The target is a Fido domain-containing protein from Megasphaera cerevisiae.

Target sequence: MNTNKQIIQLLYEDVIGCHEELEKSFGDNNKGVRDSGLIESAIYAPFSGFGDHDFYPSVIEKAACLFYGLNKNHGFVDGNKRTALHCTSIFLFINDLEINATQDELVEISTGIADSKQSKETDCEMLITWFEAHIVNINT

Starting minibinder sequence: DEDDDEALRRDLEFALNLQIAKRLMSLAKGMNIDDPLQREIYDLAEEIIELAEENDEKNIPKILKLMKEFMKKYREYLASQ

Here is the predicted structure of the unmutated complex.
């Protein structure tokens, strides 16, 4: 009986590609990447830990960390909020989950994190709670 | 960051489905198409991305069904590795 499920990570090129497609869809002429290291940090942080301890052990906790980093780190010149939302949605889907929220709720959580003056710890705890309330399994 | 509320709302569902389709194709690109399961995964990714690129709202239910089928087969493949 296999109870250990591999969590599929987004790659740097997936995130860059997502941002590029969103720039095309919105008719933006922005310059793309501002700081690739900050984008990489946002992608790796959800899988960080110490020894055998995973700091974000669940898909939902990893999604919260990913959403936070892509939104707050400002790795792109523009479109950080929409990129964070779309990449997190992709990450959730390839891990068998999807967000069940209205467009107004999606806007509110995205702008709320972007504008937040709280610590990363506080914002991530709020995001985890929010995702737990708004995520469903794609196969149910 | 210059995103506004309207930019977050516009065309999210279509844009998201195409981006998921592209990520699924990325997962499928390493498949050995001589293997029946791996070929099935690859063919699903091709059909999904073709439908998503048509940009037709009527395709959305089929795209979602095929994406879920893709993930089921992809999980089967990962378990066999």
């Amino acid at each position: 009986m296999n109870t250990n499920k591999q969590i599929i990570q987004l790659l740097y090129e997936d995130v860059i590609g997502c941002h590029e497609e969103l720039e095309k869809s919105f008719g933006d002429n922005n310059k793309g990447v501002r700081d690739s290291g900050l984008i990489e940090s946002a992608i790796y942080a959800p899988f960080s830990g110490f020894g055998d301890h995973d700091f974000y052990p669940s898909v939902i906790e990893k999604a919260a960390c990913l959403f936070y980093g892509l939104n707050k780190n400002h790795g792109f010149v523009d479109g950080n909020k929409r990129t964070a939302l779309h990449c997190t949605s992709i990450f959730l889907f390839i891990n068998d989950l999807e967000i069940n929220a209205t467009q107004d709720e999606l806007v509110e959580i995205s702008t709320g994190i972007a504008d937040s003056k709280q610590s990363k710890e506080t914002d991530c705890e709020m995001l985890i709670t929010w995702f737990e309330a708004h995520i469903v399994n794609i196969n149910t | 960051d210059e995103d506004d509320d309207e930019a977050l709302r516009r065309d999210l569902e279509f844009a998201l489905n195409l981006q998921i389709a592209k990520r699924l194709m990325s997962l499928a690109k390493g498949m050995n198409i001589d293997d029946p399961l791996q070929r099935e995964i690859y063919d699903l990714a091709e059909e999904i991305i073709e439908l998503a690129e048509e940009n037709d709202e009527k395709n959305i239910p089929k795209i979602l069904k095929l994406m879920k089928e893709f993930m089921k087969k992809y999980r089967e493949y990962l378990a066999s590795q």

Every structure and binding outcome here is computed, and none is measured.

## Mutant 1

The starting binder, our first reference, takes L to I at position 16 and L to P at 27, both in helix 1. L16 rests against target H86 and S89, while L27 grazes target I8 and I94. Do these replacements weaken binding?

Result: Yes, predicted binding is much weaker. I16 keeps target H86 but loses S89. Proline may also distort the helix, which would fit nearby binder R23 losing a hydrogen bond to the target.

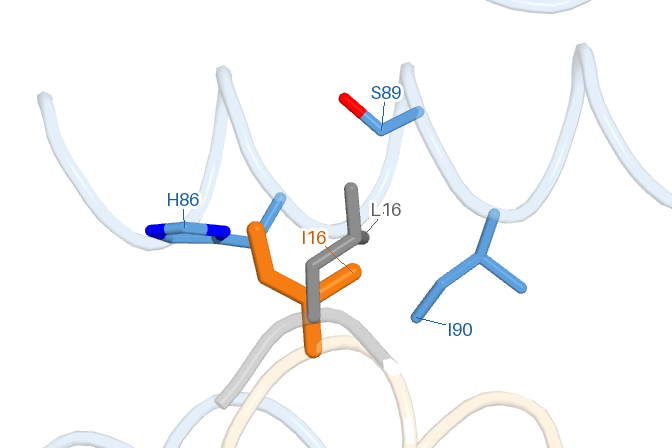
L to I at position 16, with the old side chain gray, the new one orange, and target H86, S89 and I90 blue. These views use one predicted model apiece and draw its polar contacts as dashes; the text counts only contacts that most of the models share.

## Mutant 2

Helix 1 takes R to G at position 23 and L to K at the peripheral position 27. R23 forms a salt bridge with target D14, hydrogen-bonds to the target's Q9 backbone and lies against its I90 and I94. Would this make the binder better?

Result: Probably not; it looks far worse, with no reliable binding arrangement predicted. Glycine supplies neither arginine's charge nor its long stem and destabilizes helices, though K27 may share the blame.

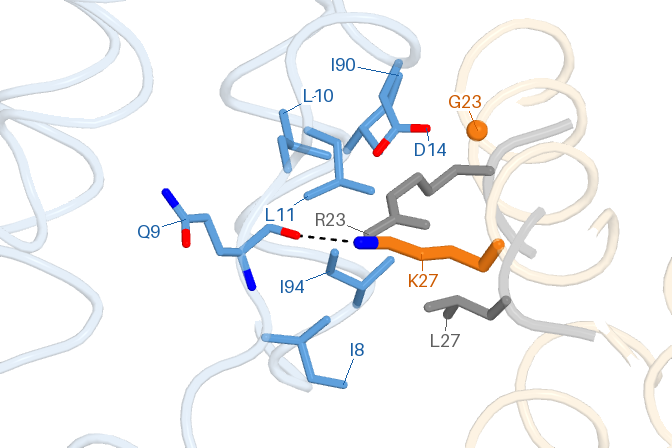
R to G at position 23 and L to K at 27, with target D14, I90 and I94.

## Mutant 3

The replacements are L to D at position 12, in the N-terminal loop, and A to V at 15, in helix 1. L12 only brushes target L85, H86 and Q103, and A15 brushes target L22 and H86. Do they affect how the binder binds?

Result: They seem to: predicted binding improves, and this mutant becomes the reference. D12 hydrogen-bonds to target S25, and V15 nestles against target E21 and L22. Either firmer contact could explain the gain.

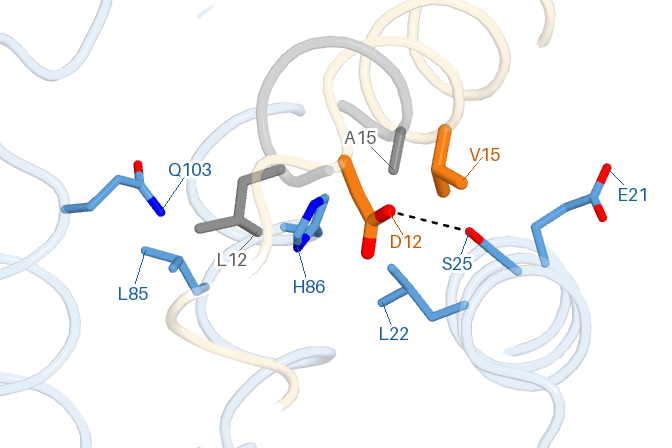
L to D at position 12 and A to V at 15, with target E21, L22 and S25.

## Mutant 4

This mutant has R to E at position 10, D to S at 11, L to M at 16 and R to E at 75. R10 contacts target S25 and F26, D11 grazes target Q103, and L16 meets target H86 and S89. In helix 3, R75 pairs with target D96 and hydrogen-bonds to the target backbone at Q6 and I94. Does the modelled complex tighten or loosen?

Result: It loosens greatly. E75 finds a salt bridge with target K5, but loses the backbone bonds and sits near the negative target D96. E10 also loses a backbone bond. Glutamate's inability to replace arginine as a hydrogen-bond donor probably contributes.

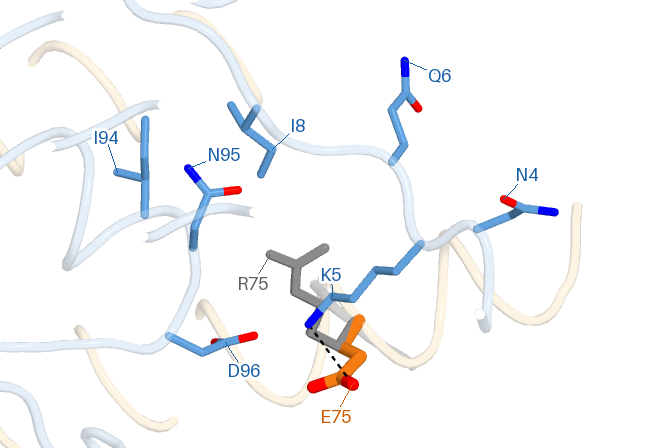
R to E at position 75, with target K5, Q6, I94 and D96.

## Mutant 5

The binder takes R to Q at position 9, R to M at 10, K to Q at 68 and R to P at 75. The old residues contact target D104 and V107, S25 and F26, I138, and the D96 region, respectively. Does this weaken binding?

Result: Yes, severely in the prediction, which cannot place the binder with confidence. Proline removes R75's polar side chain and may disrupt helix 3, but the loss of four positive charges could also matter.

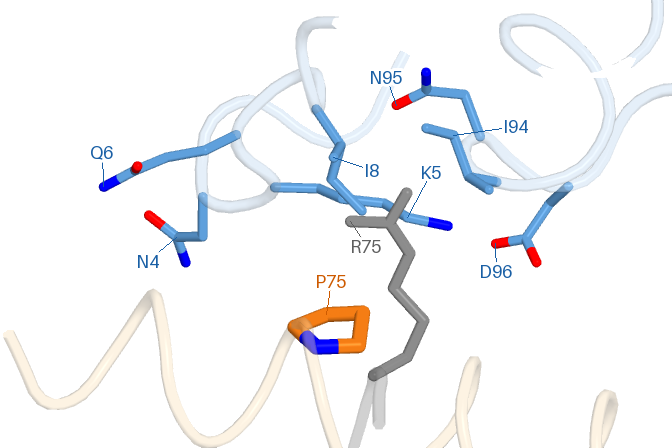
R to P at position 75, with target Q6, I94 and D96.

## Mutant 6

Here V to Y at position 15 accompanies R to I at 75. V15 sits against target E21 and L22, and R75 bonds to target Q6, I94 and D96. Would the pair improve the binder?

Result: Probably not; it looks much worse, and no dependable complex is predicted. Tyrosine may be too large for valine's place, while isoleucine cannot make arginine's side-chain bonds.

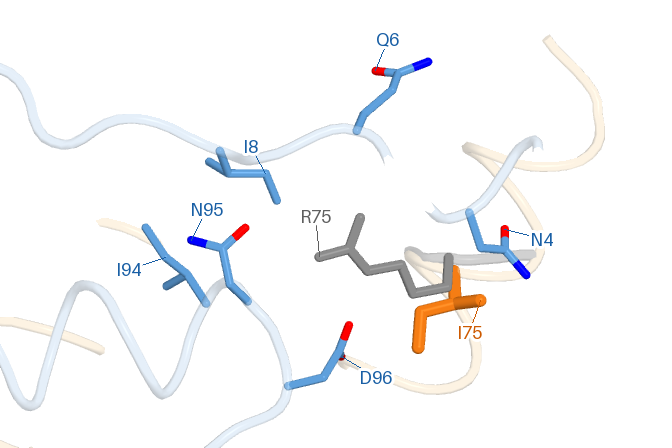
R to I at position 75, overlaid on the reference pose, with target Q6, I94 and D96.

## Mutant 7

The replacements are R to L at position 10 and Q to R at 19. R10 contacts target S25 and F26, while Q19, in helix 1, lies against target C18 and I90. Is binding affected?

Result: It seems so: predicted binding weakens sharply. L10 moves to the patch around target L85 and L106, and binder R9 loses target D104 and V107. R19 adds target G17 and E21, so the cost may lie in the rearranged loop, though the contacts do not settle it.

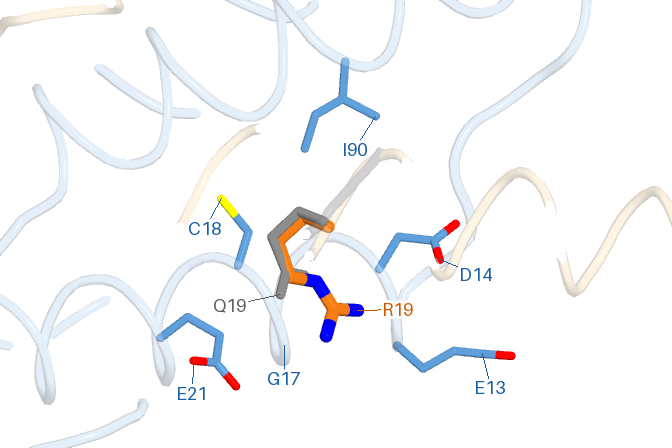
Q to R at position 19, with target G17, C18, E21 and I90.

## Mutant 8

This mutant has D to L at position 4, D to E at 5, A to S at 7 and M to A at 67. D4 forms salt bridges with target K81 and R82, and D5 with K81. A7 touches target F26 and R82, and M67 target F93. In the model, does the complex tighten or loosen?

Result: It loosens markedly. L4 and E5 meet target V107, the salt bridges vanish, and E5 approaches the like-charged target D104. Poorer charge pairing is a plausible cause, as is the smaller side chain A67 offers target F93.

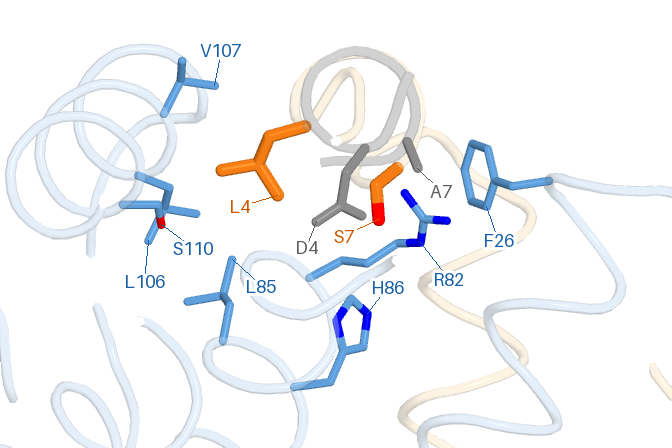
D to L at position 4 and A to S at 7, with the reference overlaid on the new pose beside target F26, R82 and V107.

## Mutant 9

The binder takes L to F at position 8, R to Q at 9, K to I at 68 and A to R at 79. L8 lies against target K81, R82 and S110, R9 pairs with target D104, K68 touches target I138, and A79 grazes target N4. Does this weaken binding?

Result: Yes, predicted binding falls steeply. F8 reaches target L85, L106 and V107, I68 keeps its contact, and R79 makes no lasting one. Q9 loses the salt bridge, and the loop's contacts with target F26 and S25 fall away, suggesting that it is pulled out of place.

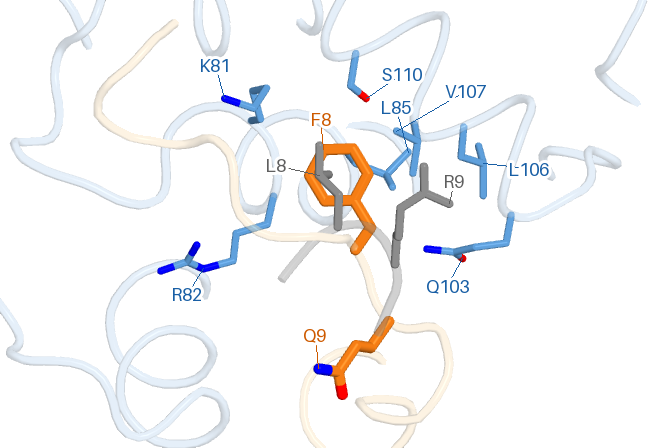
L to F at position 8 and R to Q at 9, with target R82, L85, L106 and V107.

## Mutant 10

Now L to Y at position 8 joins L to I at 16. L8 rests on target K81, R82 and S110, and L16 on target H86 and S89. Would this make a better binder?

Result: Probably not; predicted binding looks unchanged, and the reference stays. Y8 shifts toward target L85 and L106. Binder D12 gains a salt bridge with target R82 as binder R9 loses its own, perhaps an even trade. Tolerance of I16 here points toward proline as mutant 1's problem.

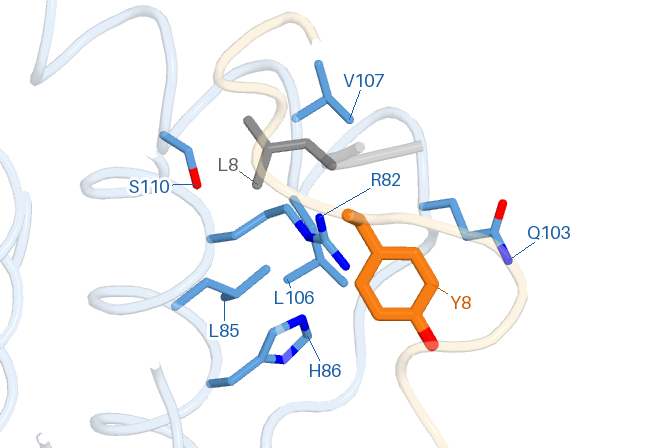
L to Y at position 8, with target L85, H86, Q103 and L106.

## Mutant 11

The replacements are R to A at position 10 and I to E at 20. R10 contacts target S25 and F26, while I20, in helix 1, presses against target I90 and F93. Do they affect binding?

Result: They seem to: predicted binding is far weaker, with no trustworthy placement. Burying a carboxylate against those hydrophobic residues is probably costly, although losing R10 may contribute.

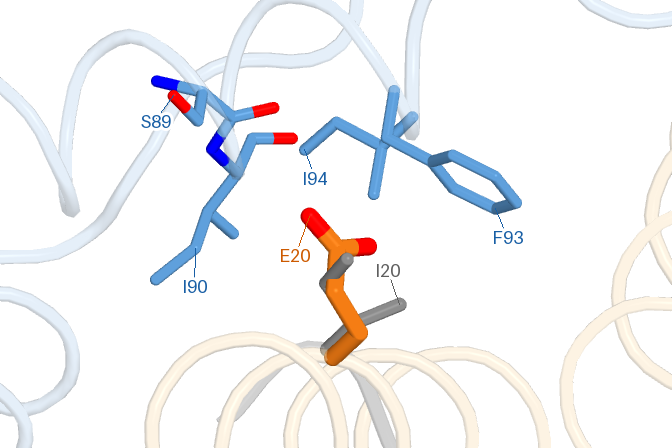
I to E at position 20, overlaid on the reference pose, with target I90, F93 and I94.

## Mutant 12

This mutant has L to M at position 8, R to E at 10, L to R at 24 and M to K at 71. L8 and R10 hold the loop near target R82 and F26. L24 skims target I94, and M71 lies against target F93, I94 and I138. Does the modelled complex tighten or loosen?

Result: It loosens drastically, leaving the binder's position uncertain. R24 and K71 would bring charges to a hydrophobic surface, a likely penalty that cannot be separated from the loop replacements.

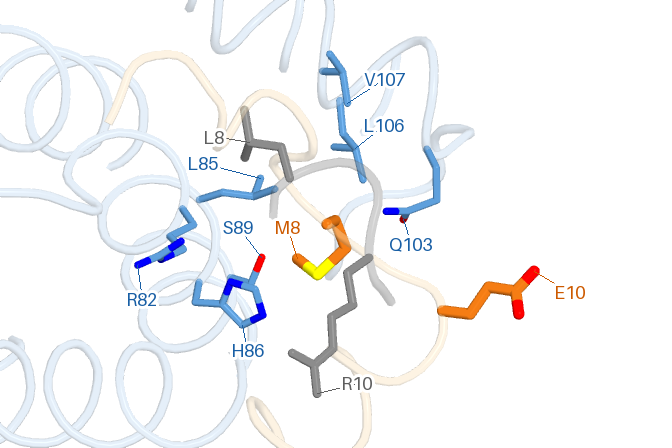
L to M at position 8 and R to E at 10, overlaid on the reference pose, with target R82, L85 and L106.

## Mutant 13

Helix 1 takes L to Y at position 16 and Q to E at 19. L16 touches target H86 and S89, and Q19 target C18 and I90. Does this weaken binding?

Result: Yes, it is predicted to. Y16 lies on target S89 and I90. E19 keeps glutamine's contacts and adds a hydrogen bond to the target's C18 backbone, but repulsion from target E21 may outweigh that.

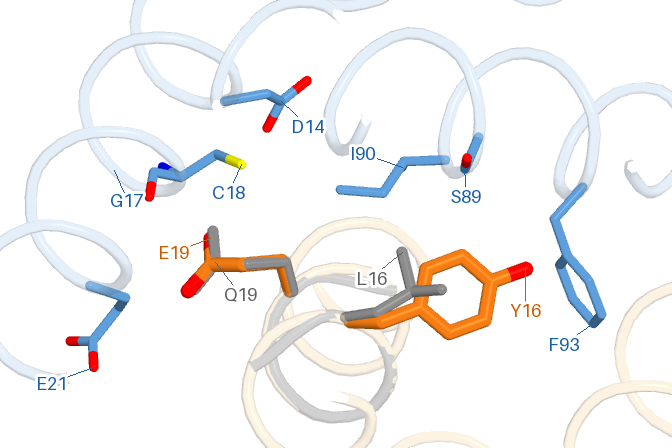
Q to E at position 19 and L to Y at 16, with target C18, E21, S89 and I90.

## Mutant 14

The binder takes R to Q at position 9, D to K at 11, S to K at 26 and E to K at 53. R9 contacts target D104 and V107, and D11 grazes target Q103. Neither S26 in helix 1 nor E53 in helix 2 has a lasting target contact. Would this make the binder better?

Result: Probably, yes; predicted binding improves, and all four replacements enter the new reference. K26 forms salt bridges with target E13 and D14. K11 rests on target L106, its backbone bonding to target Q103. Q9 touches target K81 and V107 and bonds to the target's R82 backbone, while K53 stays clear. The lysines at 11 and 26 plausibly help, but no replacement is tested alone.

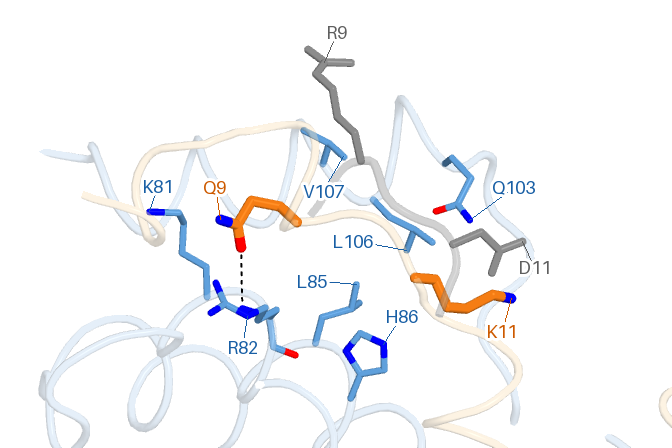
R to Q at position 9 and D to K at 11, with the earlier binder overlaid on the new pose beside target K81, R82, Q103 and L106.

## Mutant 15

The replacements are D to E at position 3, L to A at 24, K to L at 72 and A to D at 79. D3 lies near the like-charged target D78, L24 brushes target I94, K72 brushes target N139, and A79 has no stable contact. Is binding affected?

Result: Apparently so: predicted binding weakens greatly. E3 remains near target D78, L72 settles on target N139, and A24 and D79 do not engage. These contacts explain little. Alanine may loosen the binder's own packing, since its R10, K11 and K26 each lose an interaction.

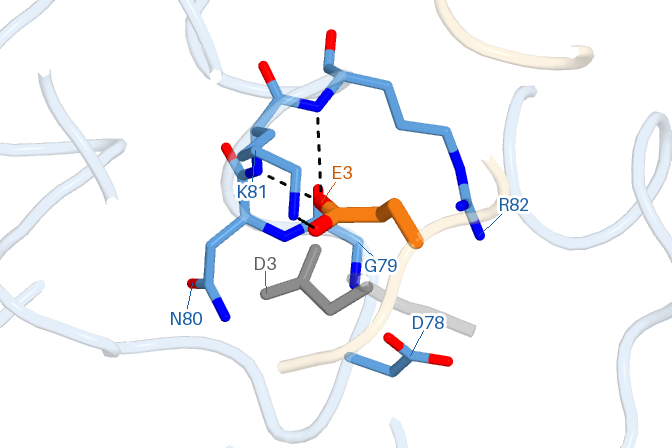
D to E at position 3, with target D78, K81 and R82.

## Mutant 16

This mutant has D to T at position 3, L to V at 8, L to Y at 16 and Q to M at 19. D3 is near target D78, L8 touches target F26, L16 target S89, and Q19 target C18 and I90. Does the complex tighten or loosen in the model?

Result: Neither; the modelled complex is about as tight, and the reference stays. T3 hydrogen-bonds to target D78, while V8, Y16 and M19 add target R82, I90 and G17, respectively, without evident benefit. Tolerance of Y16 suggests that E19 is the liability in mutant 13.

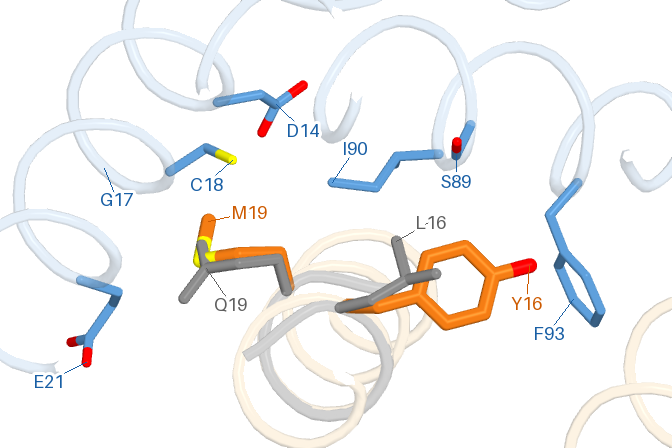
Q to M at position 19 and L to Y at 16, with target G17, C18, S89 and I90.

## Mutant 17

Here Q to M at position 19 accompanies K to R at 72. Q19 sits on target C18 and I90, and K72 skims target N139. Does the pair weaken binding?

Result: No, predicted binding looks unaffected, and neither is kept. M19 extends to target G17 and E21, and R72 hydrogen-bonds to target N139. Binder K26 loses target E13, possibly cancelling those gains.

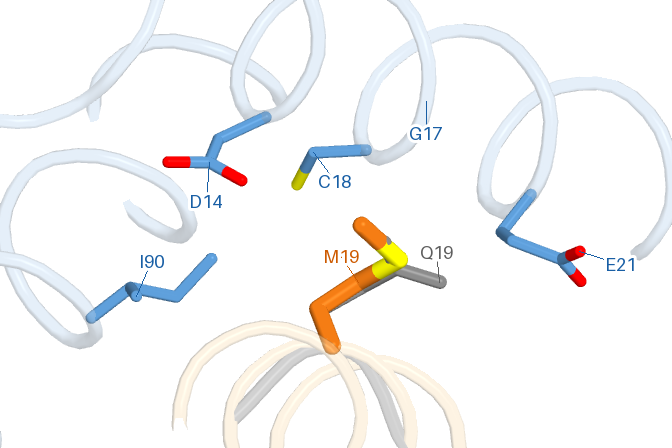
Q to M at position 19, with target G17, C18, E21 and I90.

## Mutant 18

The binder takes K to F at position 11, L to F at 16, I to V at 20 and L to F at 24. K11 contacts target Q103 and L106, L16 target S89, and I20 target I90 and F93, while L24 grazes target I94. Would this improve the binder?

Result: Probably not; the prediction is about level, so the reference stands. F11 keeps the backbone bond and spreads onto target L85, H86 and S89. F16 and F24 reach target F93, and V20 retains isoleucine's partners. This surface seems to accept aromatic bulk without rewarding it.

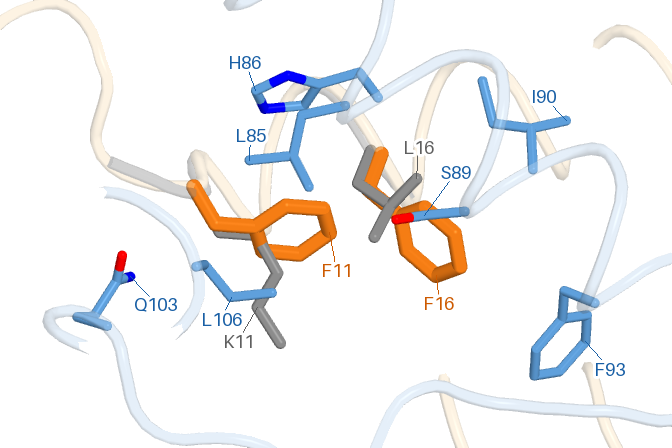
K to F at position 11 and L to F at 16, with target L85, S89, F93 and L106.

## Mutant 19

The replacements are D to G at position 4 and I to L at 20. D4 now only brushes target K81, while I20 rests on target I90 and F93. Do they affect binding?

Result: They don't appear to in the prediction, and neither is adopted. L20 keeps both hydrophobic partners, probably filling isoleucine's role. G4 makes only glancing contact, and the loop exchanges some backbone hydrogen bonds for others.

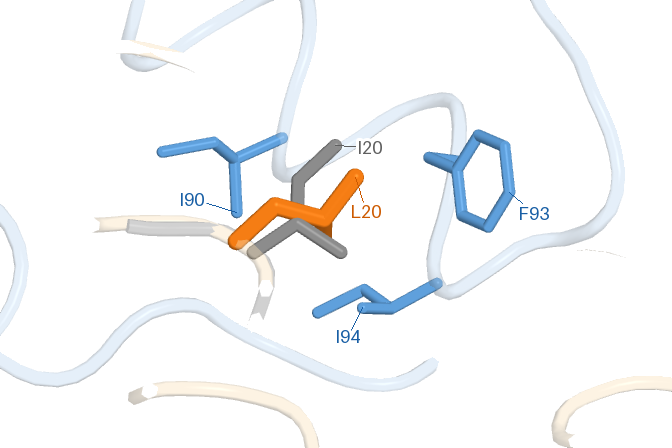
I to L at position 20, with target I90, F93 and I94.

## What the target wants

The best design is mutant 14, predicted to bind far better than the start. It carries Q9, K11, K26 and K53, plus D12 and V15 from mutant 3.

Final sequence: DEDDDEALQRKDEFVLNLQIAKRLMKLAKGMNIDDPLQREIYDLAEEIIELAKENDEKNIPKILKLMKEFMKKYREYLASQ

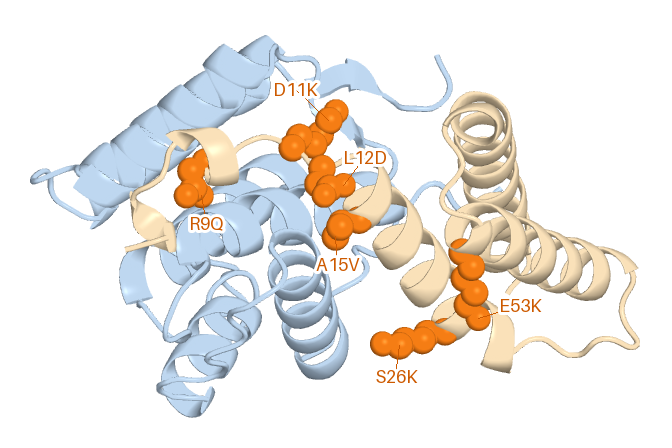
The whole final complex, with the target pale blue, the binder pale orange and side chains that differ from the start as orange spheres.

The predictions favor a hydrophobic center, with binder I20, M67 and M71 covering target I90, F93, I94 and I138, and binder V15 against target L22. Binder position 20 also accepts valine or leucine, 16 accepts several bulky side chains, and 19 suits neutral glutamine or methionine. Extra hydrophobic contact brings no clear gain.

Around that center, they favor positive side chains facing target acids: binder R23 at target D14, K26 at target E13 and D14, and R75 at target D96, with both arginines also bonding to the target backbone. The binder's loop shifts readily, and in the best design its Q9, K11 and D12 hydrogen-bond to target R82, Q103 and H86.

The predictions argue against charge at binder positions 19, 20, 24 and 71, proline in the helices, a large ring at 15, and removing R10, R23 or R75. Because every mutant combines replacements, each of these preferences remains an inference.